# Tracing changes in a minibinder against a PhnB-like protein

The target was a bacterial PhnB-like domain-containing protein, possibly just one domain of it.

Target sequence: MAKVSIYLNFMGNTEEAFNFYKLVFNTEFIGPIVRNKDFPTPEGMPAFSEEDKNKVMHICLPILGGVSIMGTDMLESMGHKLVVGNNTTINLEPDSKEETDRLYNLLSQGATECAPMSQQFWGYWGVCLDKFGIRWMFNFPNPQ

Starting binder: SAEGVVLSDEQKVELANILGGIPYMRRWMRMVFERRDSGEITEEEAEERVLDAARHLYLILNQ

All structures and binding outcomes here came from computed predictions of the interface, and none was measured.

## L19F

The first candidate put phenylalanine in place of L19, which lay in the binder's first helix against target F39. The change was computed to be favorable, and this candidate became the reference. F19 kept the same partner, probably offering the target's ring a broader, aromatic surface. Binder R27 lost contact with target M78.

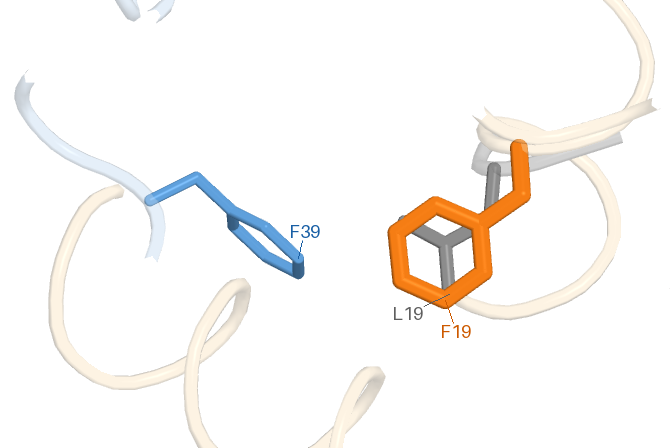
L19F beside target F39, with the old side chain in gray, the new one in orange and target residues in blue. In every panel, a dashed line is a polar contact in that particular model; the text follows the consensus of the predictions, so the two can differ.

## I18L and M31H

Binder I18 rested against target H58, and M31, in the second helix, against target G44. With leucine and histidine in their places, predicted affinity was far lower. The complex could not be modelled reliably, so no contacts explained the loss, and either change might have caused it.

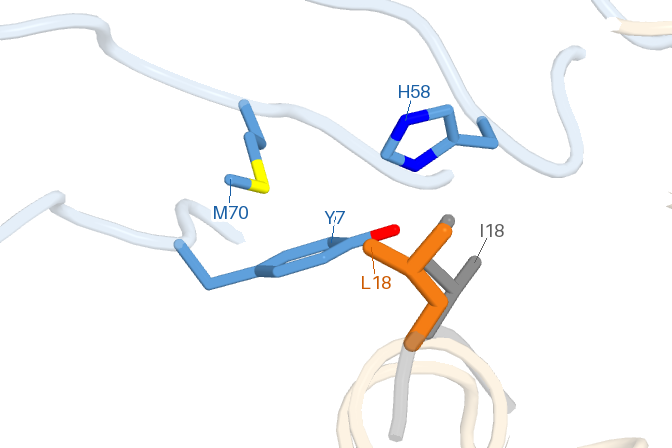
I18L with target Y7, H58 and M70.

## M25Y

M25, in the second helix, sat among target F39, P42 and M57. Tyrosine here gave higher predicted affinity and joined F19 in the reference. Y25 kept those partners, and its ring probably filled the nonpolar patch better. Binder F19, I22 and Y24 gained contacts with target M57, Y7 and P46, respectively, while binder L57 left target V34.

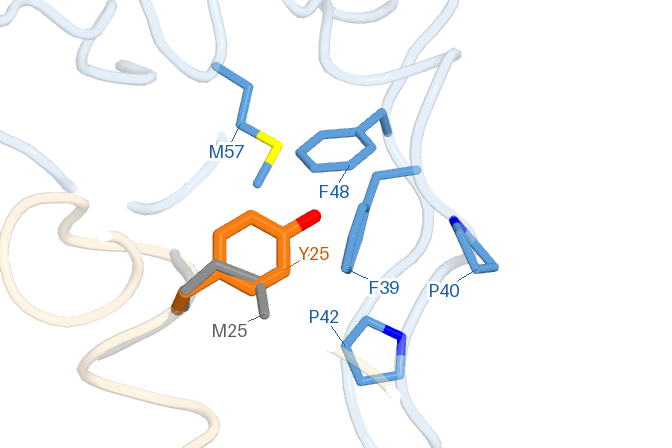
M25Y among target F39, P40, P42, F48 and M57.

## I22N and Q63R

I22, in the loop between the first two helices, touched target Y7, M57 and T72; the terminal Q63 had no regular partner. The pair of changes was computed to be unfavorable. N22 hydrogen-bonded to T72 and the backbone of binder G21 to target N9, while R63 stayed free. These bonds may not have repaid the lost packing against Y7 and M57.

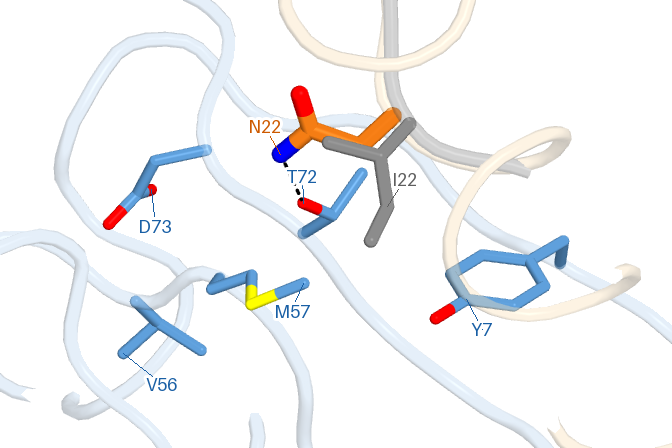
I22N with target Y7, V56, M57, T72 and D73.

## P23A and Y25L

Early in the second helix, P23 leaned on target H80, while Y25 covered target F39, P42 and M57. This candidate's predicted affinity was much lower. A23 touched target M74 and made backbone hydrogen bonds to T72 and H80, but L25 held only F39, and binder F19 lost both F39 and M57. Weaker packing on this patch was a plausible cause, though losing the rigid proline may also have mattered.

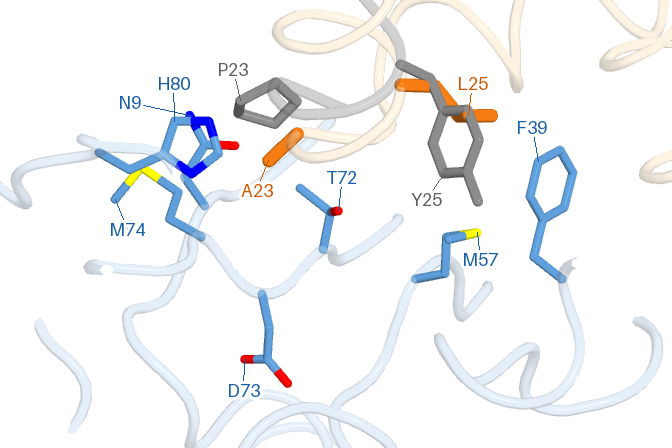
P23A and Y25L with target N9, F39, M57, T72, D73, M74 and H80.

## I22N

Here asparagine alone replaced the isoleucine that met target Y7, M57 and T72. Predicted affinity was lower than for the reference. N22 hydrogen-bonded to T72 and the M57 backbone, and the bond from binder G21 to target N9 reappeared, but position 22 no longer reached Y7. In this setting, nonpolar contact seemed worth more than the added hydrogen bonds.

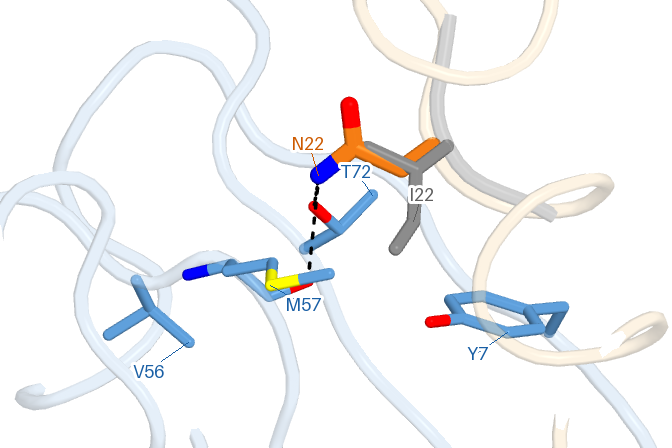
I22N near target Y7, V56, M57 and T72.

## I60G

I60, late in the third helix, lay across target V34, D38 and F39. Removing its side chain was computed to be unfavorable. G60 only grazed target P32 and V34, although binder L61 made contact with V34. Glycine probably left this surface poorly covered, and it may also have loosened the helix.

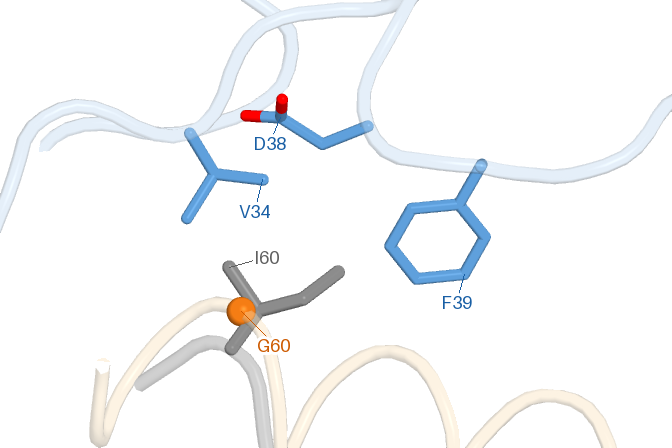
I60G with target V34, D38 and F39.

## I22S and I60R

This candidate changed two isoleucines: I22, against target Y7, M57 and T72, and I60, against target V34, D38 and F39. It came out with lower predicted affinity. S22 hardly reached T72. R60 formed a salt bridge with D38 and a hydrogen bond to the target I33 backbone, yet F39 lost its contacts with binder positions 25, 53 and 60. The polar gains apparently did not offset the combined loss of packing.

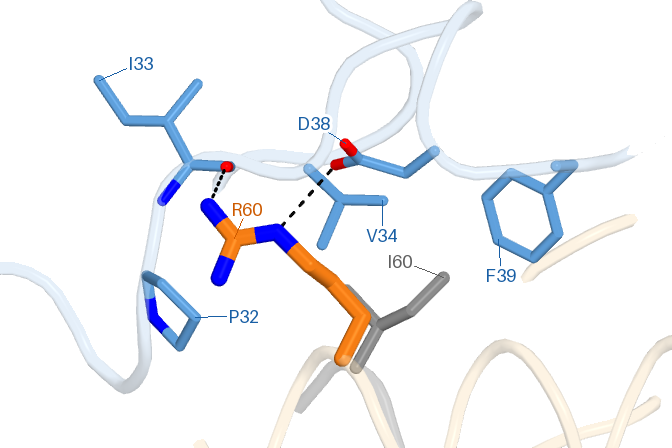
I60R with target P32, I33, V34, D38 and F39.

## I22S

Serine was next placed by itself at position 22, where isoleucine touched target Y7, M57 and T72. The change was computed to be unfavorable. S22 merely brushed T72, probably being too small and polar to stand in for isoleucine. Since serine alone was costly, the previous result could not be blamed specifically on R60.

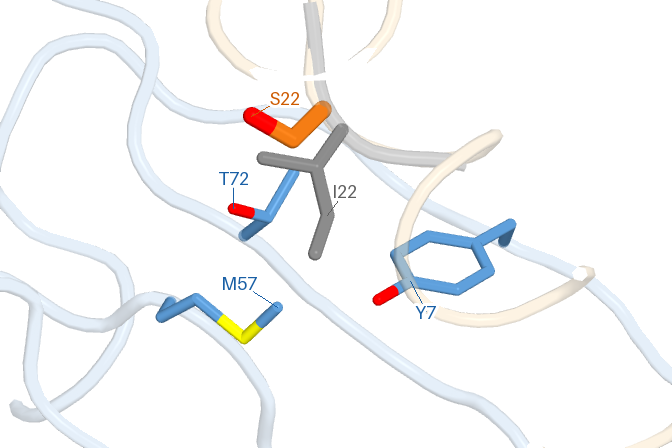
I22S with target Y7, M57 and T72.

## I18T, M31P, A53L and L57Q

Binder I18 contacted target H58, and M31 target G44. In the third helix, A53 met target F39, and L57 lightly touched target F39 and M57. With all four changed, predicted affinity was far lower, and no dependable bound structure emerged. Proline could have broken the second helix, but the other changes might equally have disturbed the fold or interface.

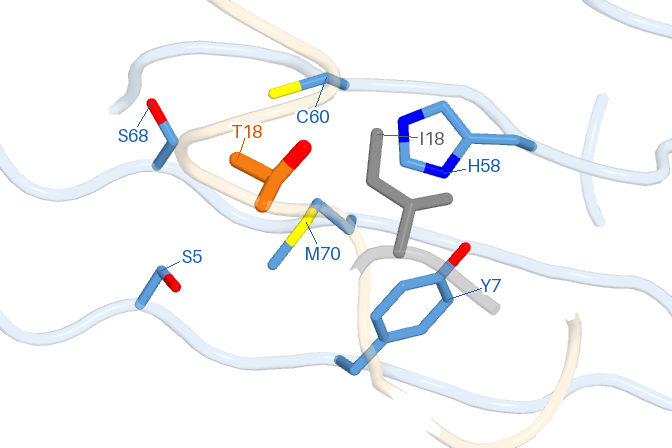
I18T, with the candidate overlaid on the reference's pose, near target S5, Y7, H58, C60, S68 and M70.

## I18E, F19M, R27Y and R49Q

In the reference, I18 touched target H58, F19 target F39 and M57, and R27 target M45 and P46; R49, in the third helix, formed a salt bridge with target E43. The set was computed to be strongly unfavorable. Y27 met target M45 and M78, but E18 only skimmed Y7 and H58, and M19 and Q49 had no lasting partners. Binder Y24 also lost its hydrogen bond to the target P46 backbone. The first helix's weakened hold probably contributed, though no change was isolated.

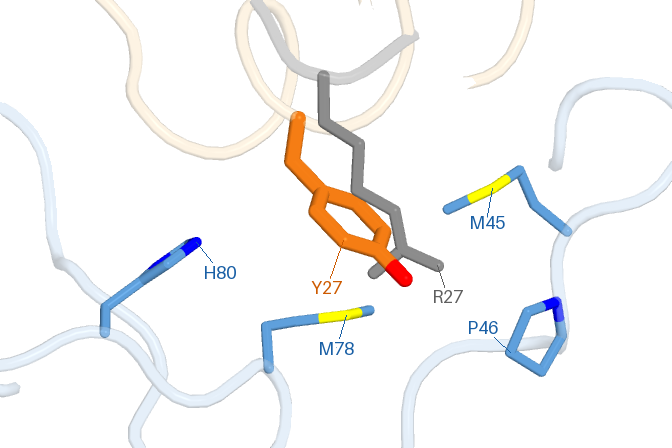
R27Y with target M45, P46, M78 and H80.

## I18K and R49K

Lysines replaced I18, next to target H58, and R49, the partner of target E43. Predicted affinity was lower. Both interactions survived, and only the packing of binder Y24 against target P46 disappeared, so the contacts explained little. A charged side chain may have suited position 18 less well than isoleucine.

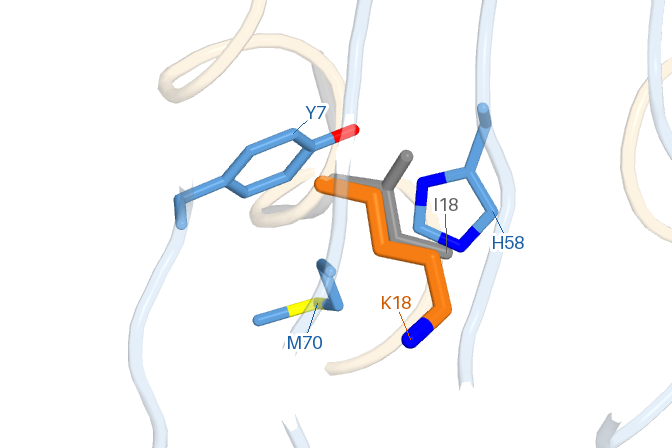
I18K with target Y7, H58 and M70.

## R49L

This change put leucine where arginine had paired with target E43. Predicted affinity was essentially unchanged, and the reference stayed. L49 made no persistent contact with the target, so the salt bridge appeared dispensable. That shifted suspicion for the previous loss toward I18K, without proving it.

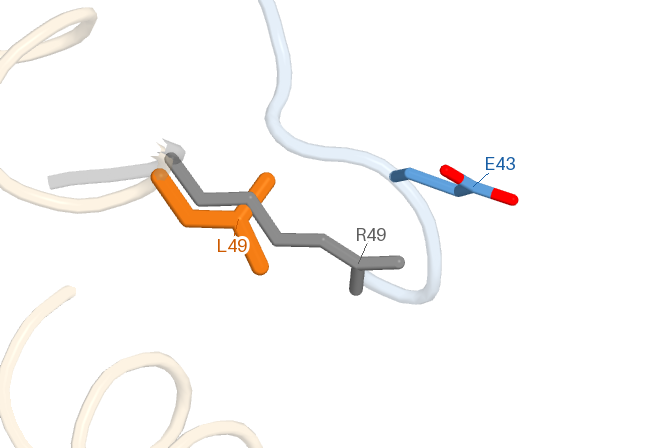
R49L and target E43.

## Y25D, R27Y, R49A and L61F

Y25 lay on target F39, P42 and M57, R27 on target M45 and P46, and R49 paired with target E43; L61 just reached target G31, P32 and V34. Together the changes were computed to be highly unfavorable, and the binder could not be placed with confidence. Aspartate facing the nonpolar patch at position 25 was the natural suspect, but it was never tried alone.

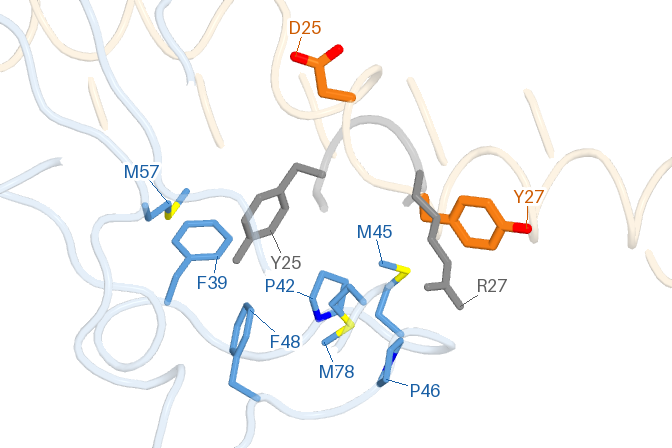
R27Y and Y25D, with the candidate overlaid on the reference's pose, among target F39, P42, M45, P46, F48, M57 and M78.

## S8D, G21A, I22N and Q63R

Binder S8 and Q63 had no regular target partners. G21, ending the first helix, made glancing contact with target Y7, N9 and T72, and I22 touched target Y7, M57 and T72. Predicted affinity was higher, and all four changes entered the reference.

A21 sat against Y7 and hydrogen-bonded through its backbone to N9, while N22 bonded to T72 and the target D73 backbone. Binder E10 gained a salt bridge with target K3, and Y25 a hydrogen bond to target N36. D8 stayed off the target, and R63 only grazed P32.

I22N with Q63R had been computed to be unfavorable on the same reference, so the difference lay in S8D, G21A or both. Alanine may have supplied the Y7 packing that asparagine gave up, and either change could have steadied the first helix.

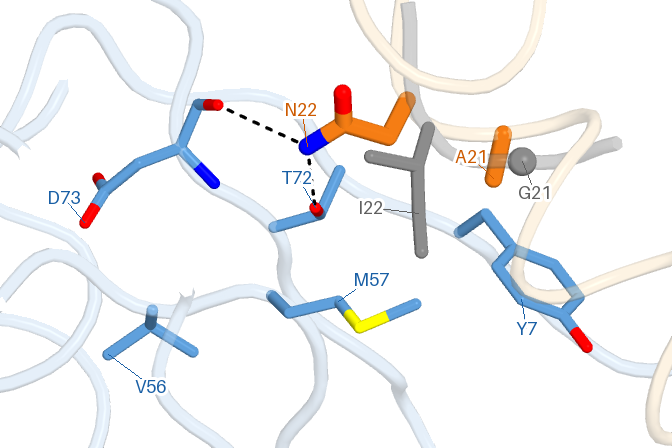
I22N and G21A with target Y7, V56, M57, T72 and D73.

## A54F

A54, in the third helix, did not engage the target. Phenylalanine there was computed to be about neutral and was not kept. The ring found no target partner, which probably explained the result. The salt bridge from binder E10 to target K3 vanished at no evident cost.

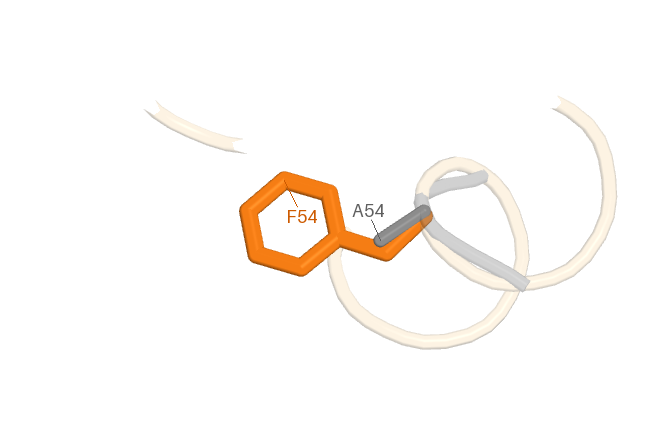
A54F, with no target residue close enough to draw.

## E47R and H56K

Both positions lay in the third helix, E47 clear of the target and H56 against target P40. The pair was computed to be favorable, and this candidate became the reference. R47 stayed clear and K56 only brushed target F39 and P40, so the contacts did not explain the gain. Added positive charge might have complemented acidic target residues such as D38 and E43, but neither change was tested separately.

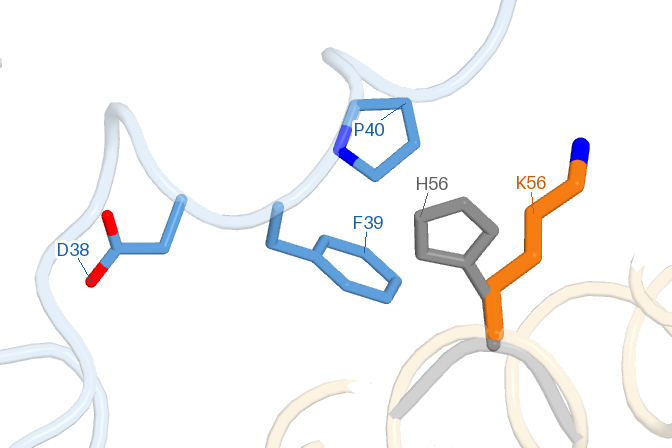
H56K with target D38, F39 and P40.

## M31R

Arginine replaced M31, which rested on target G44. Predicted affinity barely moved, and methionine was retained. R31 had no consistent target contact, suggesting that the G44 contact contributed little. The earlier losses involving histidine or proline here may have reflected helix disruption or the accompanying changes.

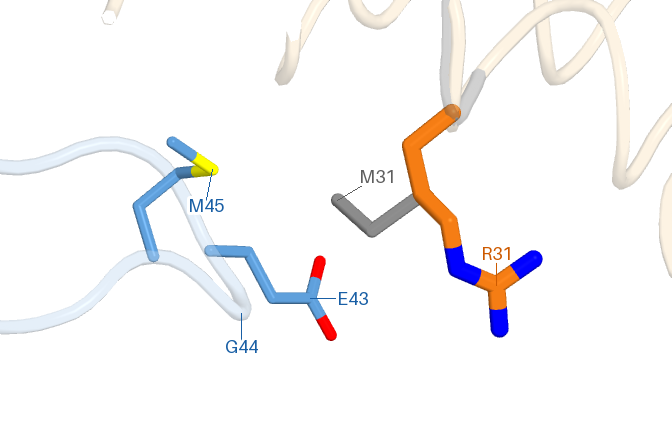
M31R near target E43, G44 and M45.

## R30Y

R30, in the second helix, had no stable partner on the target. Tyrosine left predicted affinity about where it was, so the reference stood. Y30 found no partner either, as expected for a position outside the interface.

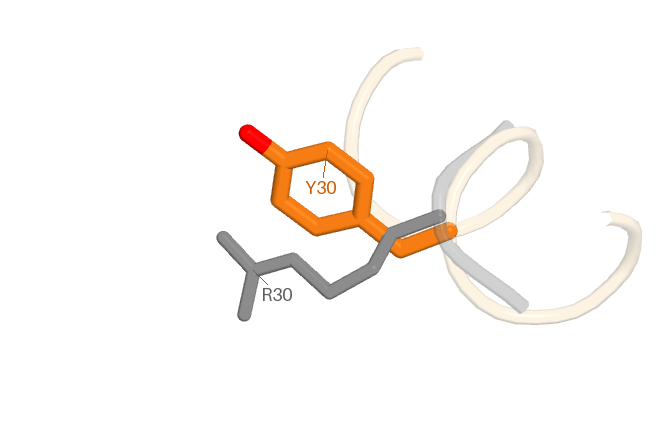
R30Y, with no target residue near enough to show.

## The final design and what the target wants

The best design was the candidate that added E47R and H56K, carrying S8D, L19F, G21A, I22N, M25Y and Q63R as well. Its predicted affinity was far higher than the starting binder's, and its interface was modelled with confidence.

Final binder: SAEGVVLDDEQKVELANIFGANPYYRRWMRMVFERRDSGEITEEEARERVLDAARKLYLILNR

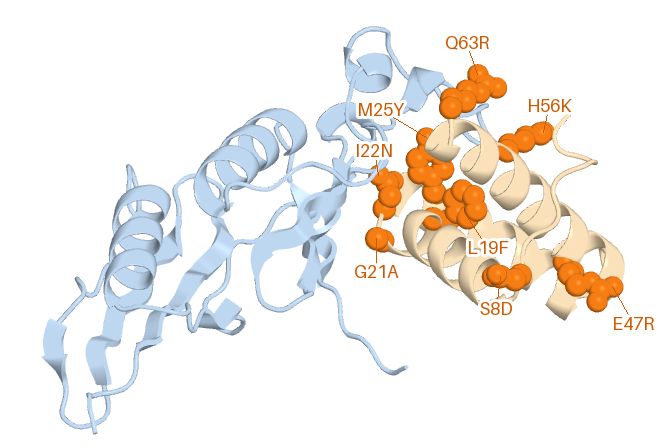
The final complex, with the target in pale blue, the binder in pale orange and side chains that differ from the start as orange spheres.

Above all, the predictions favored nonpolar coverage of target F39, P42 and M57, with aromatic rings at binder positions 19 and 25. Binder I60 extended that coverage to target V34, and glycine was a poor substitute. Binder Y24 and W28 lay against the target loop around M45, although neither was varied. Every candidate that replaced I18, beside target H58, or P23, beside target H80, had lower predicted affinity, but always with other changes present.

Near target Y7 and T72, the predictions favored either isoleucine at position 22 or asparagine accompanied by A21 and D8. They also favored R47 and K56 as a pair, while the single changes tried at positions 30, 31, 49 and 54 made little difference. The main thing to avoid was giving up nonpolar packing for small or polar side chains, since new hydrogen bonds and salt bridges alone did not appear to make up for it.